Biochemist: A tryptophan sits on a strand in the middle of this site, on an MmcQ/YjbR family DNA-binding protein from Coriobacteriia. The binder is a nanobody, numbered sequentially rather than by antibody convention.

The target: MTDAELYRVALDSALELPGSVAGCFSDGWEDVRVCGKWFALLTDHGGQLVNLKAEPDDVLELTHAYPSITPGYHMNKRHWVSLRAGEDLDEALVRRLVTDSYLLVVSKLPKRLRPVDPDSFPRG

The starting nanobody: EVQLVESGGGLVQPGRSLTLSCAASGFTSSLLAVGWYRQAPGKQRELVAAILIDEISYADSVKGRFTISRDNAKNSIYLQMNSLRPEDTALYYCAAVDEDDLRLYWGQGTQVTVSS

Here is the predicted structure of the unmutated complex.
Amino acid sequence: MTDAELYRVALDSALELPGSVAGCFSDGWEDVRVCGKWFALLTDHGGQLVNLKAEPDDVLELTHAYPSITPGYHMNKRHWVSLRAGEDLDEALVRRLVTDSYLLVVSKLPKRLRPVDPDSFPRG
Amino acid sequence: EVQLVESGGGLVQPGRSLTLSCAASGFTSSLLAVGWYRQAPGKQRELVAAILIDEISYADSVKGRFTISRDNAKNSIYLQMNSLRPEDTALYYCAAVDEDDLRLYWGQGTQVTVSS
């Protein structure tokens, strides 16, 4: 995937999810939130960088399997991954990782506030 | 409960300096993002400076004059404001995002007035 493809697929995927809202905390960054909580952070400077939540075991597996995926450096490295452009990424993988991040955040919401059931929502 | 408490505001003459401080408490993990915003009377709140992940950004109007920094050990956020101008007069707010709950929190603000 190119920088532009990664950014567009990640942002479009995030905004398609129920209850998602885009924001701009800082110039050059876009954030996507569900119930006020960030689940995707995107930037387009110095190469595309997409930051997503992941479980610690998934962080280890993803960063081992994909050169274009690294642990979040200034985030809790056990709970975040960073995606960069690269031939090892495709649209289906990016969409799934975005959905997984969203569902991880949703699963920590009070049940009455959840836009979807994280246990039954399609992961792609 | 998460709290952000700003201090260091006041009345200063143009060309002088101020340091704003923000004490963050009640966070159980590191701060994912920190920032300073300001709101002048009759205007929208605007970003002044932010640290998101490892990346620092500044509003164009303050570049070269203001410096944001943080001390993660003290959970403190700073804004060094040099060469202050009358147009920097505003209520300055500290903002932070907790890495665990991912919510954006705001302080109550500290007033900076730059006047002859």

How do they meet?

Structural biologist: Every structure and binding outcome here is a computer prediction, not a measurement. That tryptophan, target W38, is surrounded by binder L32, A33, L52, V97 and L102, from all three CDRs. Target F25 rests against binder A33, A50, L104 and framework Y37. Each step is compared with the incumbent, the best design so far.

Biochemist: What does E99M do in CDR3?

Structural biologist: Binder E99 lies against target N76 and hydrogen-bonds to its backbone. The mutation is predicted to be neutral and is not kept. Methionine touches target M75 instead, perhaps trading a polar contact for a comparable nonpolar one.

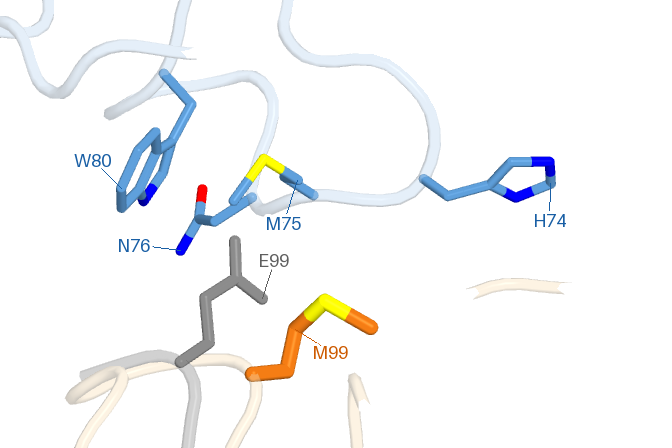
E99M near target M75 and N76, with the old side chain gray, the new one orange and target residues blue. Dashes in these pictures mark polar contacts in a single prediction; the text follows the consensus of the predictions, so the two can differ.

Biochemist: And D54I, in CDR2?

Structural biologist: Binder D54 touches target H74 and hydrogen-bonds to it. The variant comes out behind in the prediction. It has no reliable pose to inspect, but a branched, hydrophobic side chain may suit this loop position poorly.

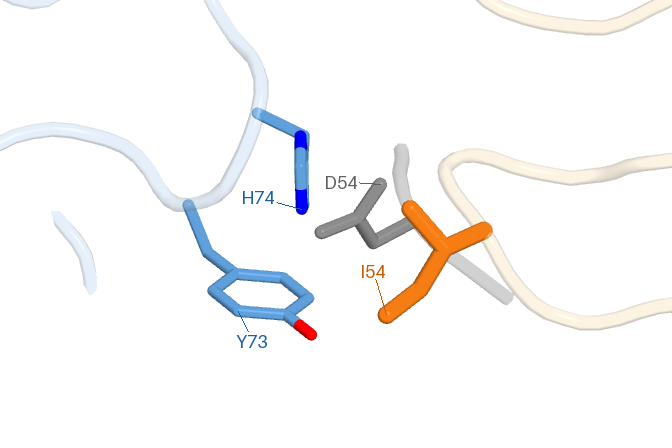
D54I beside target Y73 and H74.

Biochemist: What about L102A, in CDR3?

Structural biologist: Binder L102 contacts target K37, W38, K53 and W80, and pairs backbone to backbone with W38. Alanine is predicted to improve binding greatly, giving a new incumbent. It keeps the hydrogen bond and packing with W38, while the backbone of binder D100 gains a bond to target K53 and binder A95 meets target F25. A small side chain probably lets the loop settle better against the strand.

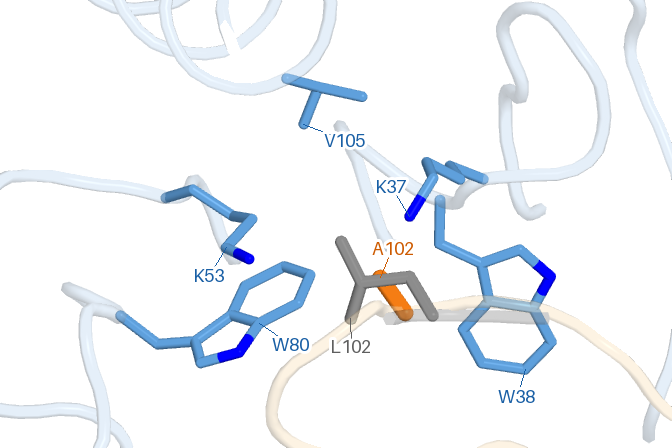
L102A among target K37, W38, K53 and W80.

Biochemist: Suppose D101E and R103N come together.

Structural biologist: Binder D101 bonds through its backbone to target K37. Binder R103 lies against that lysine, despite their like charges, and bonds to the backbone of target C35. The pair is predicted to impair binding. E101 forms a salt bridge with K37 and N103 hydrogen-bonds to it, but the C35 bond is gone. That loss might matter, though the two mutations cannot be separated.

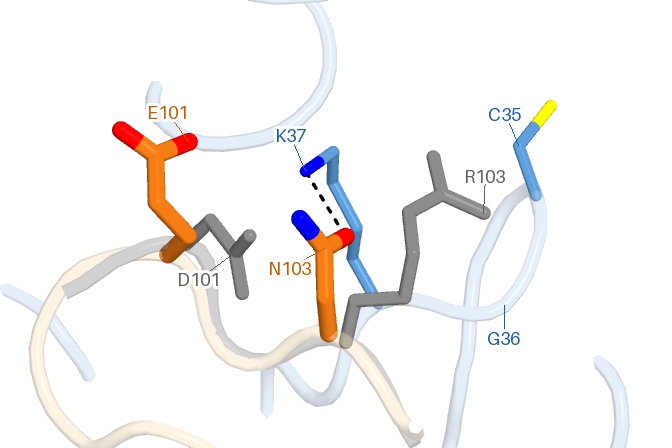
D101E and R103N beside target C35, G36 and K37.

Biochemist: How about A33F with R103E?

Structural biologist: Binder A33, in CDR1, sits against target F25 and W38, and R103 contacts target C35 and K37. The predicted effect is strongly negative, and no convincing pose emerges. Phenylalanine may crowd the aromatic rings, but the charge reversal could equally be responsible.

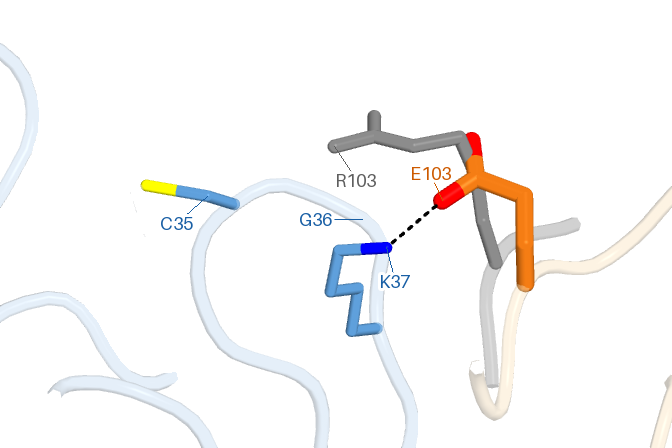
R103E beside target C35, G36 and K37.

Biochemist: And I53H with A95W?

Structural biologist: Binder I53, in CDR2, nestles among target W29, Y73, H74 and M75, while A95, in CDR3, touches target F25. This is a far poorer predicted binder, with no dependable placement. Histidine may be too polar for that patch, or tryptophan too large beside F25.

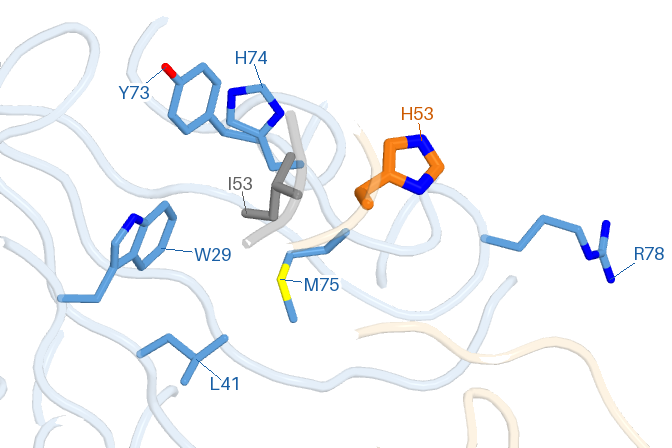
I53H among target W29, Y73, H74 and M75.

Biochemist: What does R103W do alone?

Structural biologist: It replaces the arginine that reaches target C35 and K37, and is predicted to be highly deleterious. The complex is too uncertain to show why, although a rigid ring is plausibly a poor substitute for a flexible, charged chain.

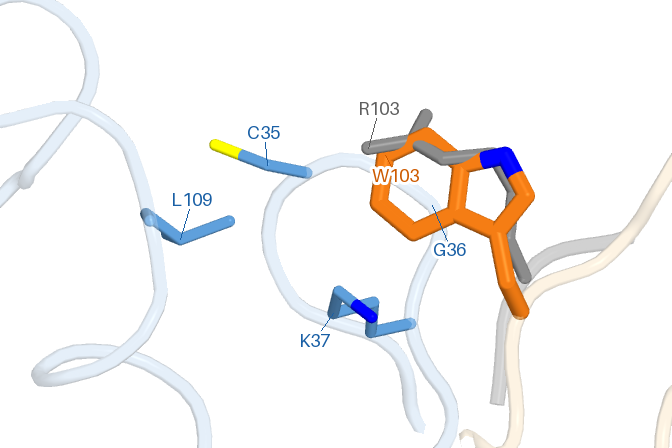
R103W near target C35, G36, K37 and L109.

Biochemist: What happens with L52I and E99S?

Structural biologist: In the incumbent, binder L52 contacts target S26, W29, W38 and L41, while E99 only grazes target K53, M75, N76 and W80. The pair comes out ahead in the prediction, and both join A102 in the new incumbent. I52 exchanges W38 for target F25, and S99 rests on N76 with a backbone hydrogen bond to W80. Binder I53 also reaches target L41 and Q48. Better seating of either loop could explain the gain, and this step isolates neither.

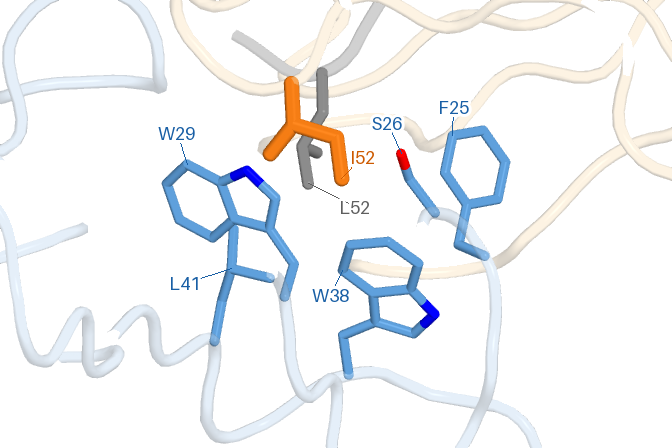
L52I among target F25, S26, W29, W38 and L41.

Biochemist: What about R103D on that background?

Structural biologist: Binder R103 now merely brushes target G36. Aspartate is predicted to impair binding severely, even though it forms a salt bridge with target K37. Binder D101 loses its backbone bond to that lysine, and binder I53 loses target Q48, so the new charge pair may come at the cost of the loops' seating.

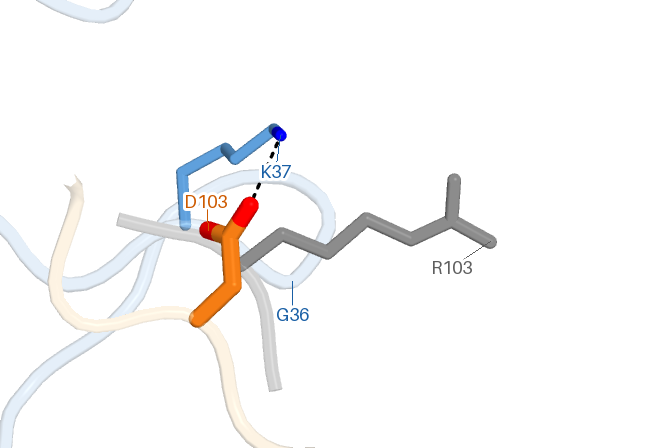
R103D beside target G36 and K37.

Biochemist: And E55H together with A102G?

Structural biologist: Binder E55, in CDR2, lies against target W29 and H45 and hydrogen-bonds to the histidine. Binder A102 touches target K37 and W38, with its backbone bond to W38. The variant falls far behind in the prediction and cannot be placed with confidence. Histidine might disrupt the H45 bond, or glycine might loosen CDR3, or both.

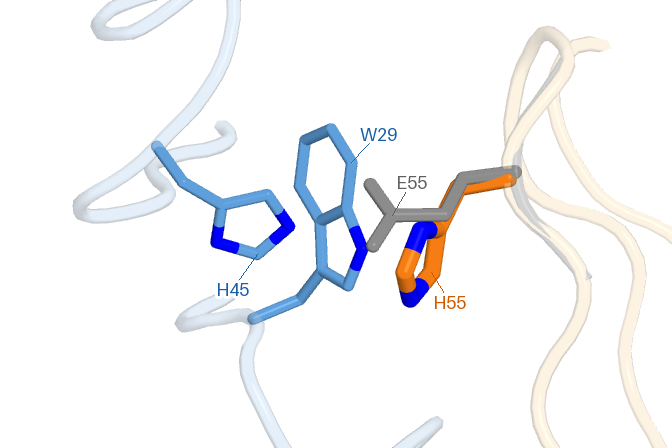
E55H near target W29 and H45, with the variant laid onto the earlier design's pose.

Biochemist: What does D54G do?

Structural biologist: Binder D54 now leans on target H74 without a hydrogen bond. The mutation is predicted to be neutral, so the incumbent stays. Glycine hardly reaches H74, suggesting that this contact is dispensable. The earlier trouble with isoleucine may therefore reflect what it adds more than the loss of aspartate.

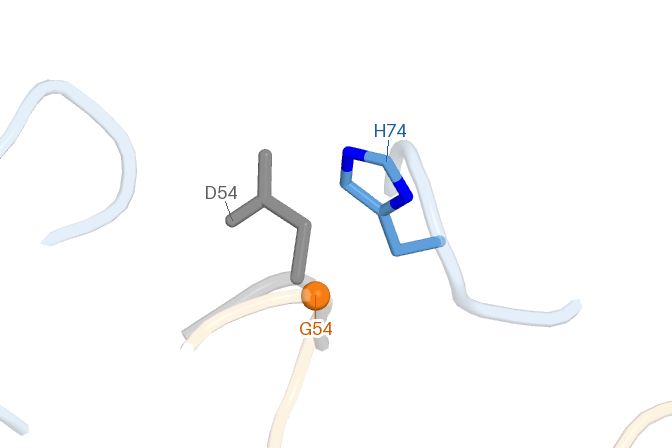
D54G beside target H74.

Biochemist: How does L32W fare, in CDR1?

Structural biologist: Binder L32 fits against target W38, M75 and W80. Tryptophan makes a much poorer predicted binder. There is no trustworthy structure, but leucine probably already fills this hydrophobic space, leaving little room for an indole ring.

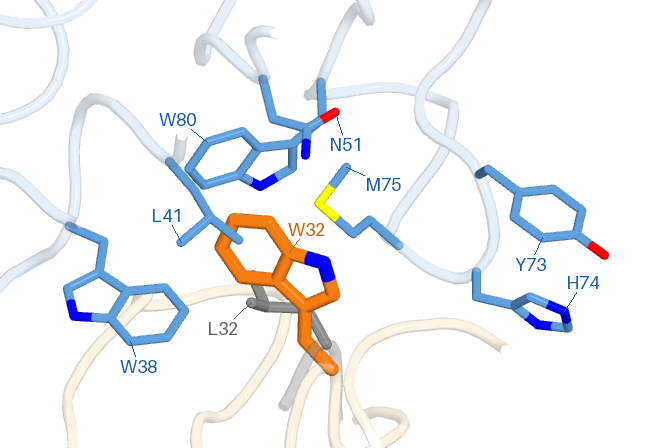
L32W among target residues including W38, M75 and W80.

Biochemist: And D100G, in CDR3?

Structural biologist: Binder D100 hydrogen-bonds to target K53 through its backbone. The predicted effect is negative. Glycine preserves that bond, but binder D101 loses its bond to target K37 and binder I53 leaves target L41, although other contacts appear. Added flexibility may unsettle the loop, so a side chain can matter even where the backbone makes the contact.

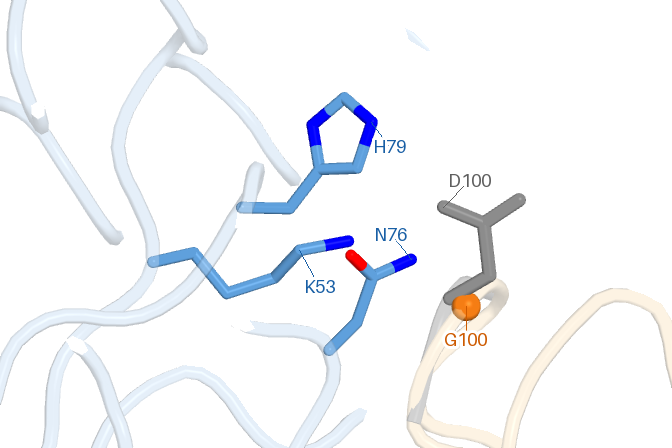
D100G near target K53, N76 and H79.

Biochemist: What about A102Q?

Structural biologist: Binder A102 sits against target K37 and W38, paired with the W38 backbone. Glutamine is predicted to be strongly deleterious. It keeps those contacts, reaches target K53 and W80, and adds hydrogen bonds to K53 and the W38 backbone. Meanwhile binder I53 loses target Q48 and H74, so accommodating the longer chain may shift the binder elsewhere.

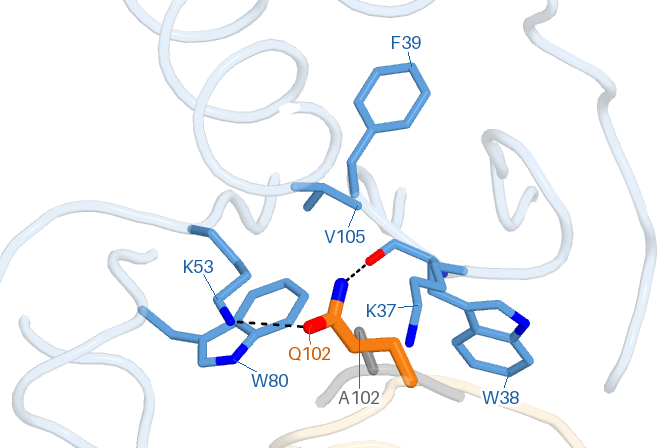
A102Q among target K37, W38, K53 and W80.

Biochemist: And R103F?

Structural biologist: The binder's arginine has only its glancing contact with target G36. Phenylalanine comes out behind in the prediction. It lies against target G36 and K37, while binder I53 trades target Q48 and H74 for Y73. The local contacts do not explain why arginine is preferred.

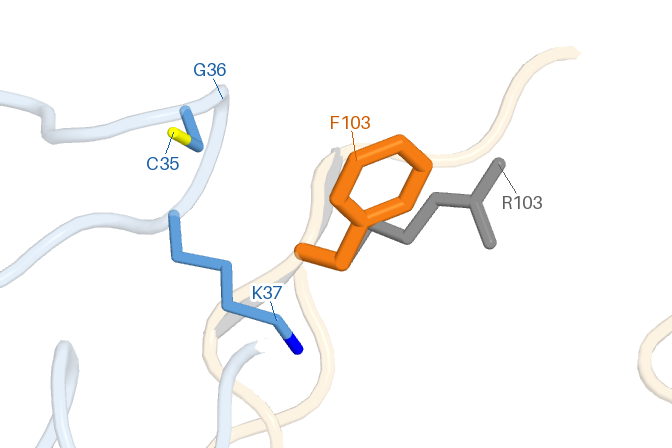
R103F beside target C35, G36 and K37.

Biochemist: What does A102L do alongside I52 and S99?

Structural biologist: It puts the starting leucine in place of the alanine touching target K37 and W38. This is predicted to impair binding greatly. Leucine keeps the backbone pairing and again reaches target K53 and W80, but binder S99 loses its bond to W80, and binder I53 loses target L41 and Q48. Bulk here seems costly on both backgrounds.

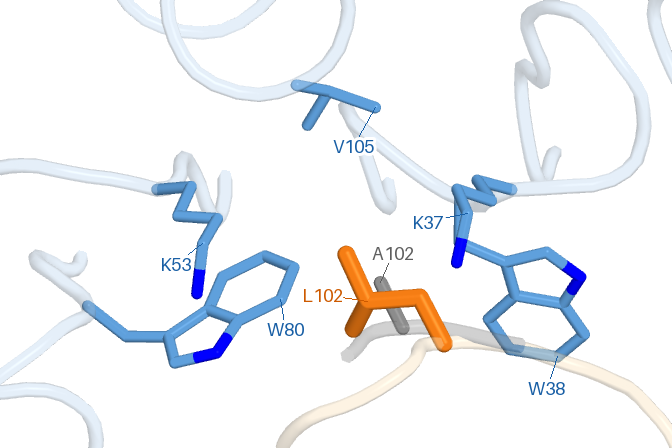
A102L among target K37, W38, K53 and W80.

Biochemist: And A102W?

Structural biologist: The binder's alanine offers target K37 and W38 just a methyl group and its backbone. Tryptophan gives a far poorer predicted binder. It retains the backbone bond and spreads over target W38, F39, N51, L52, K53 and W80. However, binder L32 loses target M75, and binder I53 loses target L41 and Q48. As with leucine and glutamine, wider local contact appears to compromise the fit of other loops.

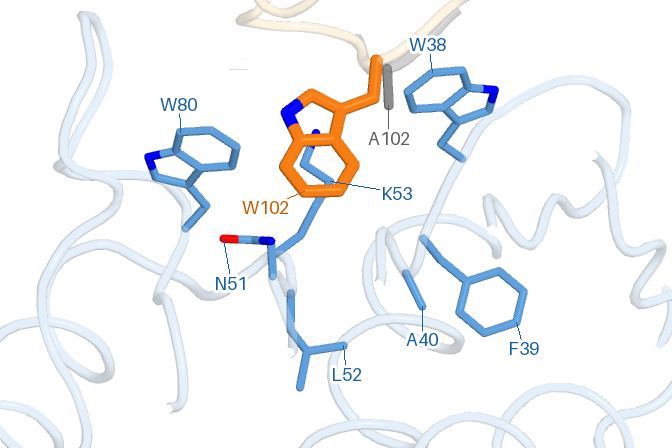
A102W among target W38, F39, N51, L52, K53 and W80.

Biochemist: Which design is best overall?

Structural biologist: The one carrying L52I, E99S and L102A. It is a far better predicted binder than the start, with moderate confidence in its modelled interface.

Its sequence: EVQLVESGGGLVQPGRSLTLSCAASGFTSSLLAVGWYRQAPGKQRELVAAIIIDEISYADSVKGRFTISRDNAKNSIYLQMNSLRPEDTALYYCAAVDSDDARLYWGQGTQVTVSS

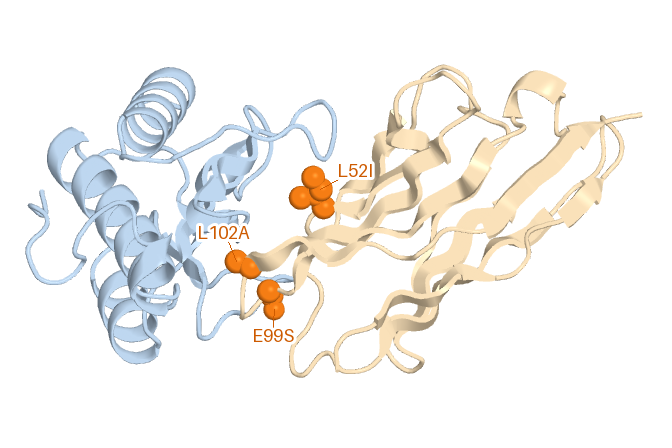
The whole final complex, with the target pale blue, the binder pale orange and the side chains changed by L52I, E99S and L102A as orange spheres.

Biochemist: So what does this target want from a binder?

Structural biologist: The predictions favor modest hydrophobic side chains around its aromatic residues. Binder L32, A33 and V97 cover target W38. Binder A33, Y37, A50, A95 and L104 surround target F25, and binder I52 and I53 meet target W29 and L41. Binder E55 and S57 add hydrogen bonds to target H45 and S26. Many of these positions are never varied alone, and I52 and S99 are supported only as a pair.

CDR3 makes its hydrogen bonds through the backbone, from binder positions 99 to 102 to target W80, K53, K37 and W38. The clearest preference is for alanine at binder 102 over leucine, glutamine or tryptophan. The predictions also favor keeping binder D100 and R103, whereas 54 tolerates glycine and, in the starting design, 99 tolerates methionine.

They disfavor tryptophan at binder 32, isoleucine at 54, and aspartate or an aromatic ring at 103. An added salt bridge or a wider contact patch is no assurance of better predicted binding here, where the fit of all three loops together seems to matter more.